Minibinder substitutions against Atribacterota formamidopyrimidine-DNA glycosylase

The starting design was an 81-residue minibinder that laid its first and third helices against formamidopyrimidine-DNA glycosylase, a DNA repair enzyme, from Atribacterota.

Target sequence: MPELPEVEVIRRELKEKIEESRILFVRVEDSQFYLPSDMILGKKINKLERKGKNLFLVLEDESSIFFHLGMTGRLLFSSREEPFPYLKVLLGLSSGFLSLTDQRKLGKVALLTREETEELLRQVGIDPLSPEYTEENFEKVLSGRKMRVKDFLLSQRYISGIGNIYASEILFRSSIHPEKRTNDLTPEEKKKLFITIPQVLKEAIAHQGTTIRNYVRSGGEQGEFQNSLLVYGKEGERCPCCGEKIVRKKIASRSTYFCPRCQMG

Starting sequence: QEEEDYEAFRKAFRKRIKRFFKEFDKYQDSGDEEELQKLMKRFFEEFERRAGNSSNPEFARYFMKRFLRFLMLVMRVFMDE

Predicted structure:
């Protein structure tokens, strides 16, 4: 499932390929992925922006084509039309072709007005890589919450871009039990969490993201951060810090991996 | 008239979104999925009623459809199926 690092890798790669290009045609293969072609044809892509897992192709009229990749969404660039499996949307650009594929159809695409884009961004939690990610703002969104810290990280409401893979990795490196309630975090744990979140996400970006089953870069290549995972998917393997066996537990209907010694409740 | 209706809708849109997410944050603390479904239903019913009472019902229904589609998109972002 693409999380912030994977979407940012895709954004950086696509920026070089599609900014300043014009949309020459739109082909929609599934009504779930509807785009009104008459409202986007001929328009220039001014920039690619991201907040959390949300990607926006900002057009010259300040409307945006919004992408959310869900679990199996891929956003692929090619110099010519390729017959990718599970194609849902094809954008013919002056620079090439942008293909959205999605086997499970859990992703979303939409044309948003400027006002709709601004409102979506207002509701989405702080992006950990943005200037708004400060200790003061982190404390503000955490204050008054009484939820499991894993649920806090996954919600996209307070901090955006963290999913199941990086929540496990972040909580392991923070030495915080995933079921610890946010109102029970000590000042030291809050500071550790605040620092650890961007550290893990930036490291994942530097390794081109994590590929478990589906994620690929915009050219179809796998990420490399799967080789650096410490706990995710490692049930029964030894903790790299203390040697205790890593456990798996379902929390919020999702498999959660943690070291019971390093991450004591 | 059309611009007046749009501005009125836009102001109501932002107020409704603010109220919705204030209630949604309570759900995030409890984790009660049934309460979230009830919140969504009440919100949709209230908004539909307001659109029906508009001075220009057809225009209000157009923006209601657009608003509801937008809300479903935002919920998709937060619910992360």
């Amino acid at each position: 499932m693409p999380e912030l690092p994977e979407v940012e890798v895709i954004r950086r790669e696509l920026k070089e390929k599609i900014e300043e290009s014009r949309i020459l045609f739109v082909r929609v293969e599934d009504s779930q992925f509807y785009l009104p072609s008459d409202m986007i044809l001929g328009k220039k892509i001014n920039k690619l922006e991201r907040k959390g897992k949300n990607l926006f192709l900002v057009l010259e009229d300040e409307s945006s084509i919004f992408f959310h990749l869900g679990m199996t969404g891929r956003l692929l660039f090619s110099s010519r039309e390729e017959p990718f499996p599970y194609l849902k949307v094809l954008l013919g650009l002056s620079s090439g072709f942008l293909s959205l594929t999605d086997q499970r159809k859990l992703g979303k695409v939409a044309l948003l007005t400027r006002e709709e884009t601004e409102e979506l961004l207002r509701q989405v939690g702080i992006d950990p890589l943005s200037p708004e990610y400060t200790e003061e703002n982190f404390e503000k969104v955490l204050s008054g919450r009484k939820m499991r810290v894993k649920d806090f990280l996954l919600s996209q409401r307070y901090i955006s871009g963290i999913g199941n893979i990086y929540a496990s990795e972040i909580l392991f490196r923070s030495s915080i039990h995933p079921e610890k309630r946010t109102n029970d975090l000590t000042p030291e744990e809050k500071k550790k969490l605040f620092i650890t979140i961007p550290q893990v996400l930036k490291e994942a970006i530097a390794h081109q993201g994590t590929t478990i089953r589906n994620y690929v870069r915009s050219g179809g290549e796998q990420g490399e951060f799967q080789n650096s995972l410490l706990v995710y998917g490692k049930e029964g393997e030894r903790c790299p810090c203390c040697g205790e066996k890593i456990v798996r537990k379902k929390i919020a209907s999702r498999s959660t991996y943690f070291c019971p010694r390093c991450q004591m409740g | 008239q059309e611009e007046e209706d749009y501005e009125a809708f836009r102001k109501a849109f932002r107020k409704r979104i603010k109220r919705f997410f204030k209630e949604f944050d309570k759900y995030q603390d409890s984790g009660d999925e049934e309460e979230l479904q009830k919140l969504m239903k009440r919100f949709f019913e209230e908004f539909e009623r307001r659109a029906g009472n508009s001075s220009n019902p057809e225009f209000a229904r157009y923006f209601m459809k657009r608003f509801l589609r937008f809300l479903m998109l935002v919920m998709r972002v937060f619910m992360d199926e």

All structures and outcomes here were computed, and none was measured in an assay.

Binder helix 1 ran along the target helix spanning Glu115 to Gln123 and reached the target loop around Arg157. On helix 3, Phe70 and Val74 covered target Leu120, while Arg66 formed a salt bridge with target Glu116. Below, residues belong to the binder unless marked as the target's.

The first mutant, Phe21Leu, replaced a helix 1 ring that rested on target Gln123 and Arg157. It underperformed the starting design in silico. No reliable pose emerged, so the ring may have helped seat the helix.

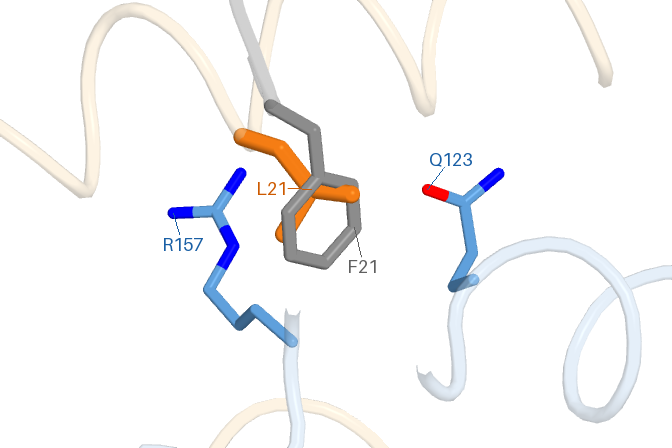
Phe21Leu is shown with the old side chain in gray, the new one in orange, and target Gln123 and Arg157 in blue. These views use one predicted model apiece and draw its polar contacts as dashes; the description keeps to bonds found in a majority of the models.

Asp80Tyr changed a loop residue near the C terminus that grazed target His68 and Arg254. The mutant was level with the start. Tyrosine found no lasting partner, and Arg76 left target Lys108, apparently at little cost.

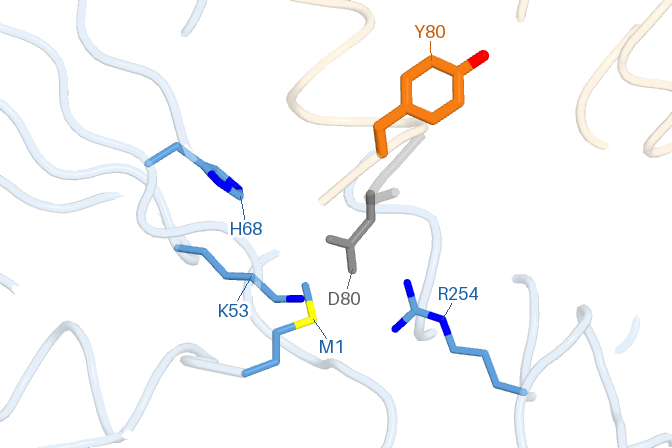
Asp80Tyr is shown with target Lys53, His68 and Arg254.

Leu73Trp was paired with Asp80Met in that loop. Leu73, on helix 3, had nestled against target Phe66, Lys108 and Leu112. The pair underperformed the start by a wide margin and could not be placed reliably. Tryptophan was probably too bulky for the site, although it was not tested alone.

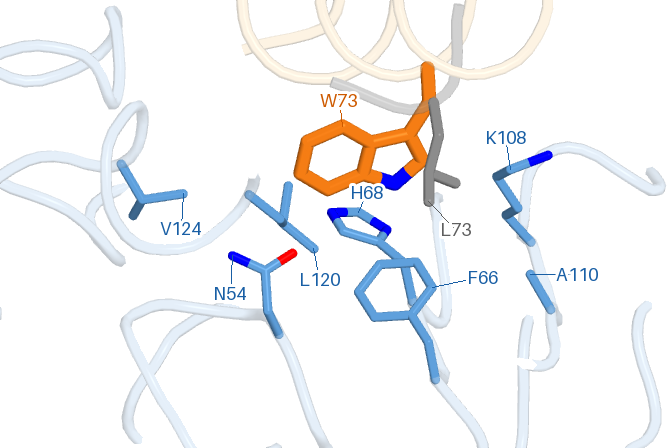
Leu73Trp is shown among target Phe66, Lys108, Ala110 and Leu120.

Phe78Met replaced a helix 3 ring touching target Gln123, Val124, Gln156 and Arg157. It outperformed the start in silico and became the best design so far. Methionine kept these partners except target Gln156, and the pose shifted: Phe21 moved from target Gln123 to Glu119, Asp25 engaged target Arg122 and Gln123, and Ile17 left target Glu119 and Gln123. A flexible hydrophobic chain may have let the helices settle better.

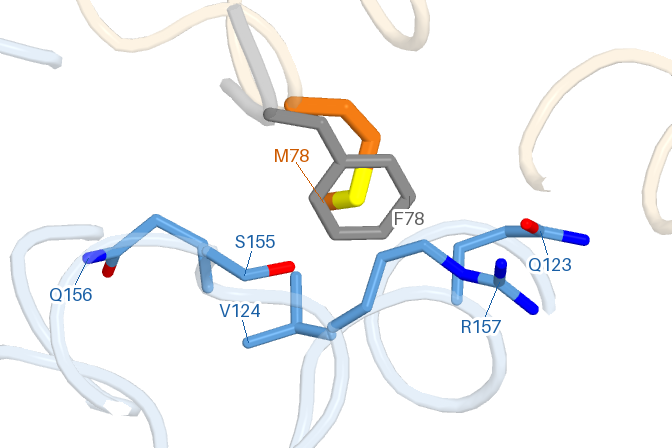
Phe78Met is shown with target Gln123, Val124, Gln156 and Arg157.

Arg10Asn and Asp80Thr were added to the Met78 design, where Arg10 on helix 1 brushed target Glu115, and Asp80 touched target Gln156 and formed a salt bridge with target Lys53. The result was essentially unchanged, and neither was kept. Asn10 had no stable contact, while Thr80 touched target Leu154 and hydrogen-bonded to target Arg254, perhaps offsetting the lost bridge.

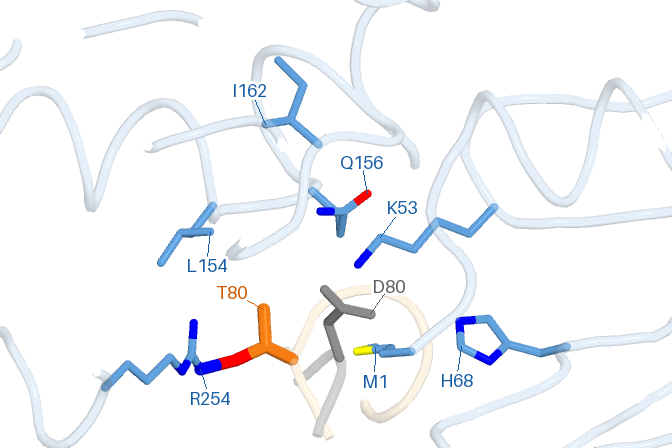
Asp80Thr is shown with target Lys53, Leu154, Gln156 and Arg254.

Asp29Lys reversed a helix 1 charge paired with target Arg157, and Met78Gln, in the same mutant, altered the residue lying on target Gln123, Val124 and Arg157. Together they underperformed the best design so far. Lys29 only skimmed target Arg145 and Tyr158, while Gln78 hydrogen-bonded to target Gln123 and still touched target Arg157. Losing either the salt bridge or the hydrophobic contact with target Val124 could account for this.

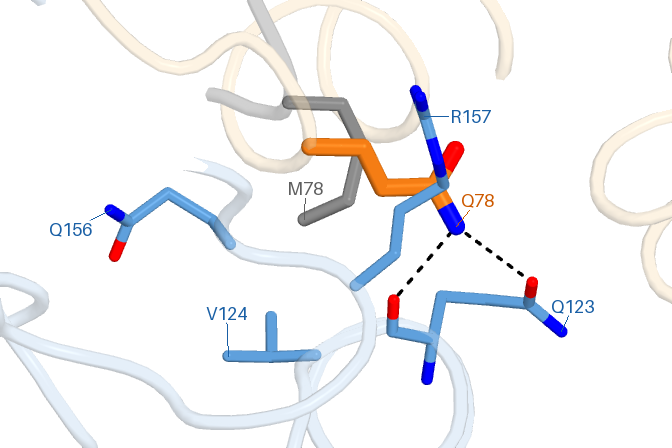
Met78Gln is shown with target Gln123, Val124 and Arg157.

Phe21Leu was then made in the Met78 design, where the ring lay on target Glu119. In silico, it underperformed heavily. Leucine touched target Gln123 instead, and Asp25 left target Arg122 and Gln123 to replace Asp29 at target Arg157. The smaller side chain seemed unable to hold helix 1 in the same position.

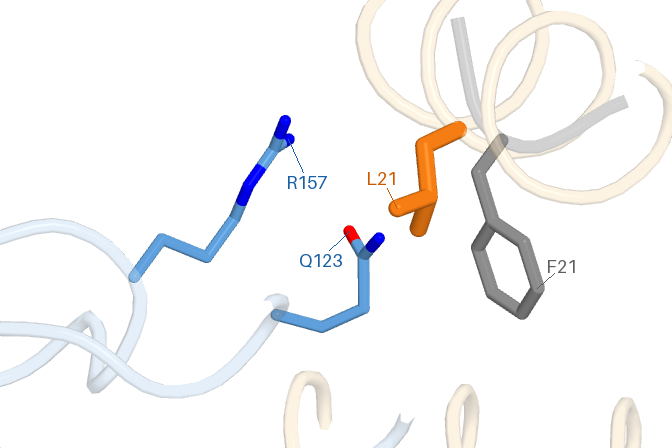
Phe21Leu is shown with target Gln123 and Arg157, the old binder overlaid on the new pose.

Met78Leu put a branched chain where methionine met target Gln123, Val124 and Arg157. It roughly matched the best design so far, and Met78 stayed. Leucine kept the same partners despite some rearrangement of helix 1 contacts, suggesting that either aliphatic chain suited this patch.

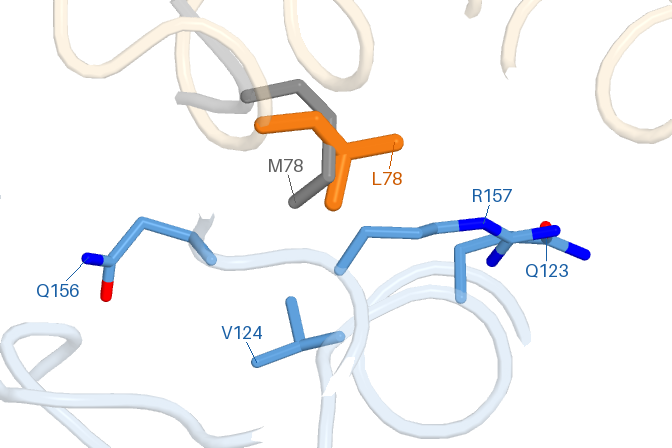
Met78Leu is shown with target Gln123, Val124 and Arg157.

Phe21Val and Arg66Gly removed both the ring on target Glu119 and an arginine that paired with target Glu116 and hydrogen-bonded to the backbone of target Leu111. This mutant greatly underperformed the Met78 design and gave no dependable pose. Lost packing, lost polar contacts and glycine's tendency to loosen helices were all plausible causes that could not be separated.

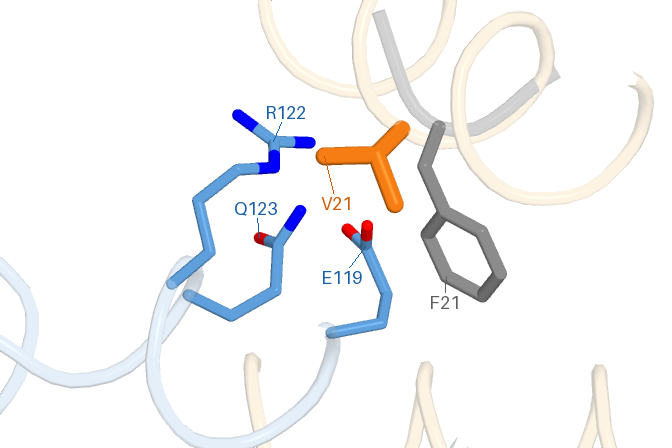
Phe21Val is shown with target Glu119, Arg122 and Gln123, the mutant overlaid on the earlier design's pose.

Asp29Trp exchanged the acid paired with target Arg157 for a large ring. It underperformed the best design so far in silico. Tryptophan made no persistent contact, and new packing elsewhere along helix 1 apparently did not make up for the missing salt bridge.

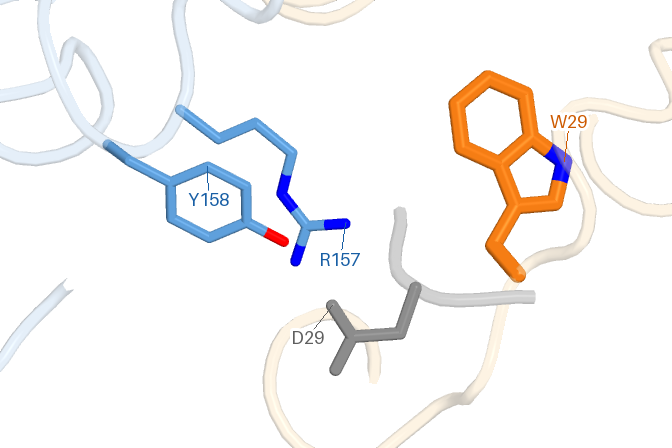
Asp29Trp is shown with target Arg157 and Tyr158.

Phe13Tyr on helix 1 and Met64Leu on helix 3 changed residues with no stable target contact in the Met78 design. The double mutant outperformed that design, and both substitutions were carried forward. Tyr13 lay against target Glu116 and hydrogen-bonded to it, whereas Leu64 remained off the interface. A hydroxyl suits a carboxylate partner and offered a likely explanation, but an effect of Leu64 within the binder could not be excluded.

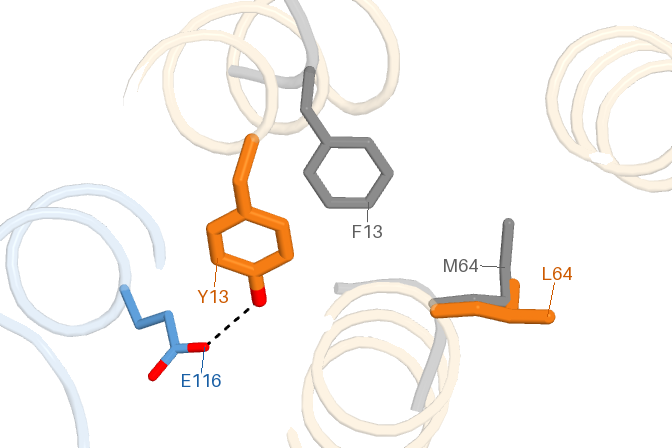
Phe13Tyr and Met64Leu are shown with target Glu116.

Asp25Trp replaced a helix 1 acid that formed a salt bridge with target Arg122 and a hydrogen bond with target Gln123. Outperforming its parent in silico, it became the best design so far. Tryptophan also hydrogen-bonded to target Gln123 and leaned on target Arg157, while Phe21 regained target Gln123. The indole probably helped by offering both a donor and a broad face for arginine, outweighing lost polar contacts such as that between Arg14 and target Glu115.

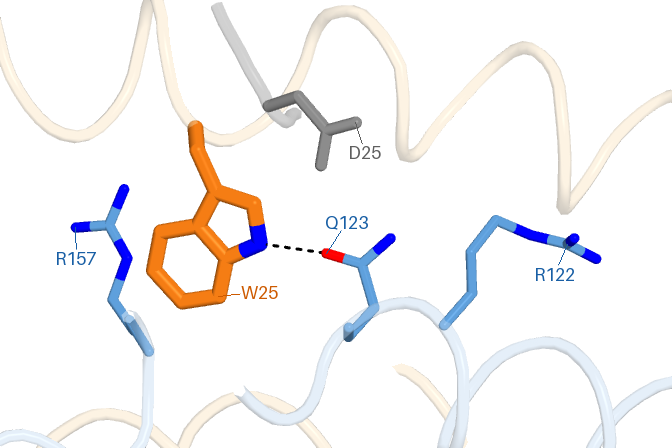
Asp25Trp is shown with target Arg122, Gln123 and Arg157.

Trp25Tyr placed a different aromatic where the indole met target Gln123 and Arg157. The mutant underperformed the Trp25 design. Tyrosine made only glancing contact with target Gln123 and Arg145, so its shape apparently could not supply the same hydrogen bond and packing.

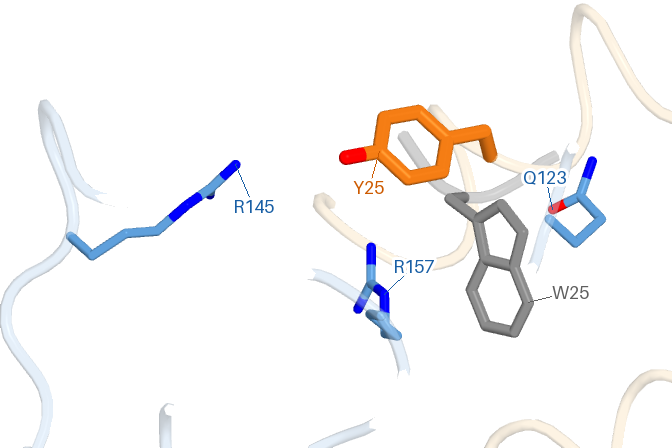
Trp25Tyr is shown with target Gln123, Arg145 and Arg157.

Phe21Leu was also made in the Trp25 design, where the ring spanned target Glu119 and Gln123. It underperformed by a large margin. Leucine reached only target Gln123, and Tyr13 lost its hold on target Glu116, again suggesting that the ring positioned much of helix 1.

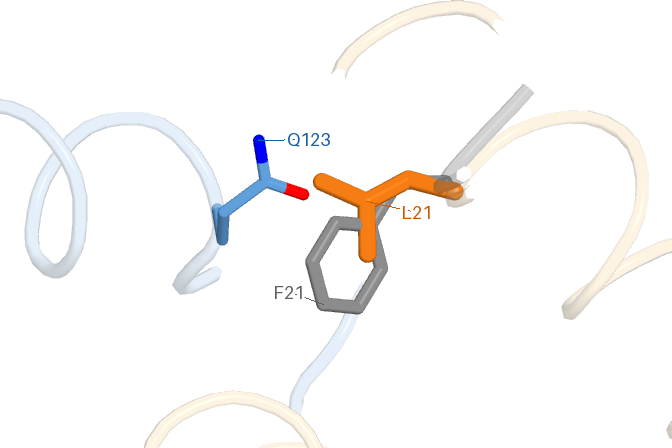
Phe21Leu is shown with target Gln123, the old binder overlaid on the new pose.

Trp25Leu swapped the indole on target Gln123 and Arg157 for an aliphatic chain. In silico, this underperformed the best design so far. Leucine touched target Gln123 but offered no hydrogen bond and missed target Arg157, implying that hydrophobicity alone was not enough.

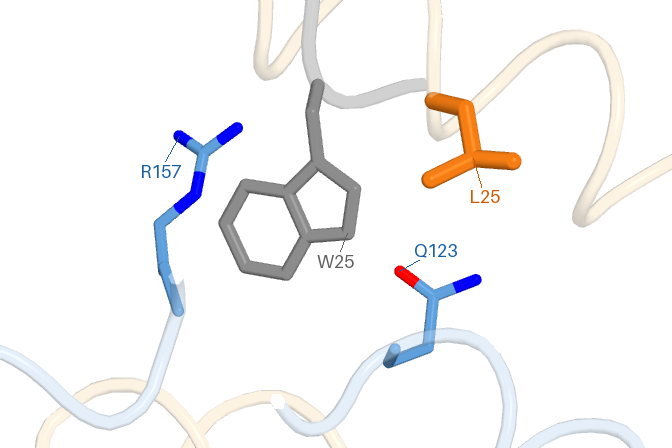
Trp25Leu is shown with target Gln123 and Arg157.

Phe9His altered a helix 1 residue with no consistent target contact. It underperformed the Trp25 design. Histidine had no such contact either, so the interface did not explain the result; the more polar ring may have disturbed the binder's own packing.

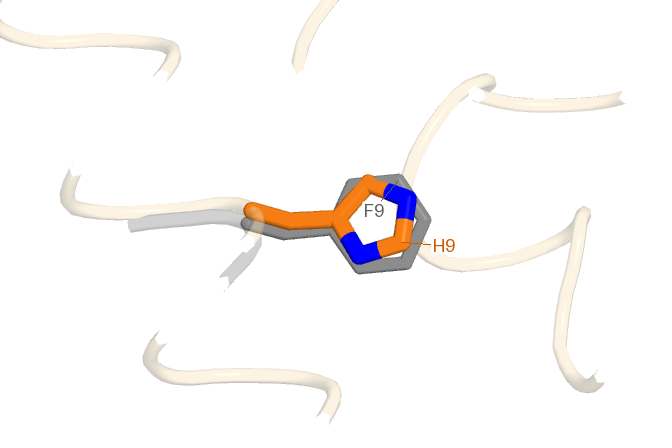
Phe9His is shown with no target residue near enough to draw.

Gly31Arg and Asp80Gly changed loop residues, the former without a stable partner and the latter just brushing target Arg254. The mutant performed on a par with the best design so far and was not kept. Arg31 found no partner and Gly80 still grazed target Arg254, consistent with both positions being peripheral.

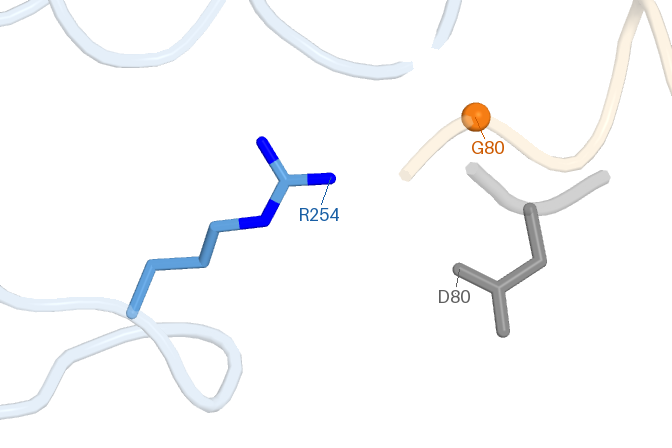
Asp80Gly is shown with target Arg254.

The best design overall carried Phe13Tyr, Asp25Trp, Met64Leu and Phe78Met. It far outperformed the start in silico, and its interface was predicted with confidence.

Final sequence: QEEEDYEAFRKAYRKRIKRFFKEFWKYQDSGDEEELQKLMKRFFEEFERRAGNSSNPEFARYFLKRFLRFLMLVMRVMMDE

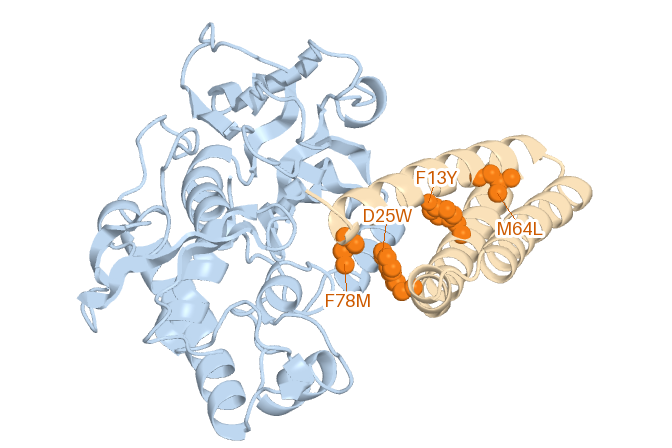
The final complex is shown with the target in pale blue, the binder in pale orange and the side chains that differ from the start as orange spheres.

On helix 1, the predictions favored aromatic side chains along the target helix. Phe21, over target Glu119 and Gln123, was the clearest requirement. Trp25 linked target Gln123 and Arg157, and Tyr13, introduced with Leu64, supplied a hydrogen bond to target Glu116. Complementary charges flanked these rings: Asp29 met target Arg157, while Arg10, Arg14 and, from helix 3, Arg66 met target Glu115, Glu118 and Glu116, respectively.

On helix 3, the favored designs kept hydrophobic Phe70 and Leu73 against the patch formed by target Phe66, Leu112 and Leu120, with methionine or leucine at position 78 beside target Val124. Position 80 tolerated varied side chains. The predictions argued against shrinking Phe21 or Trp25, removing the acid at position 29 or putting histidine at position 9 and, less certainly, against tryptophan at position 73 or glycine at position 66.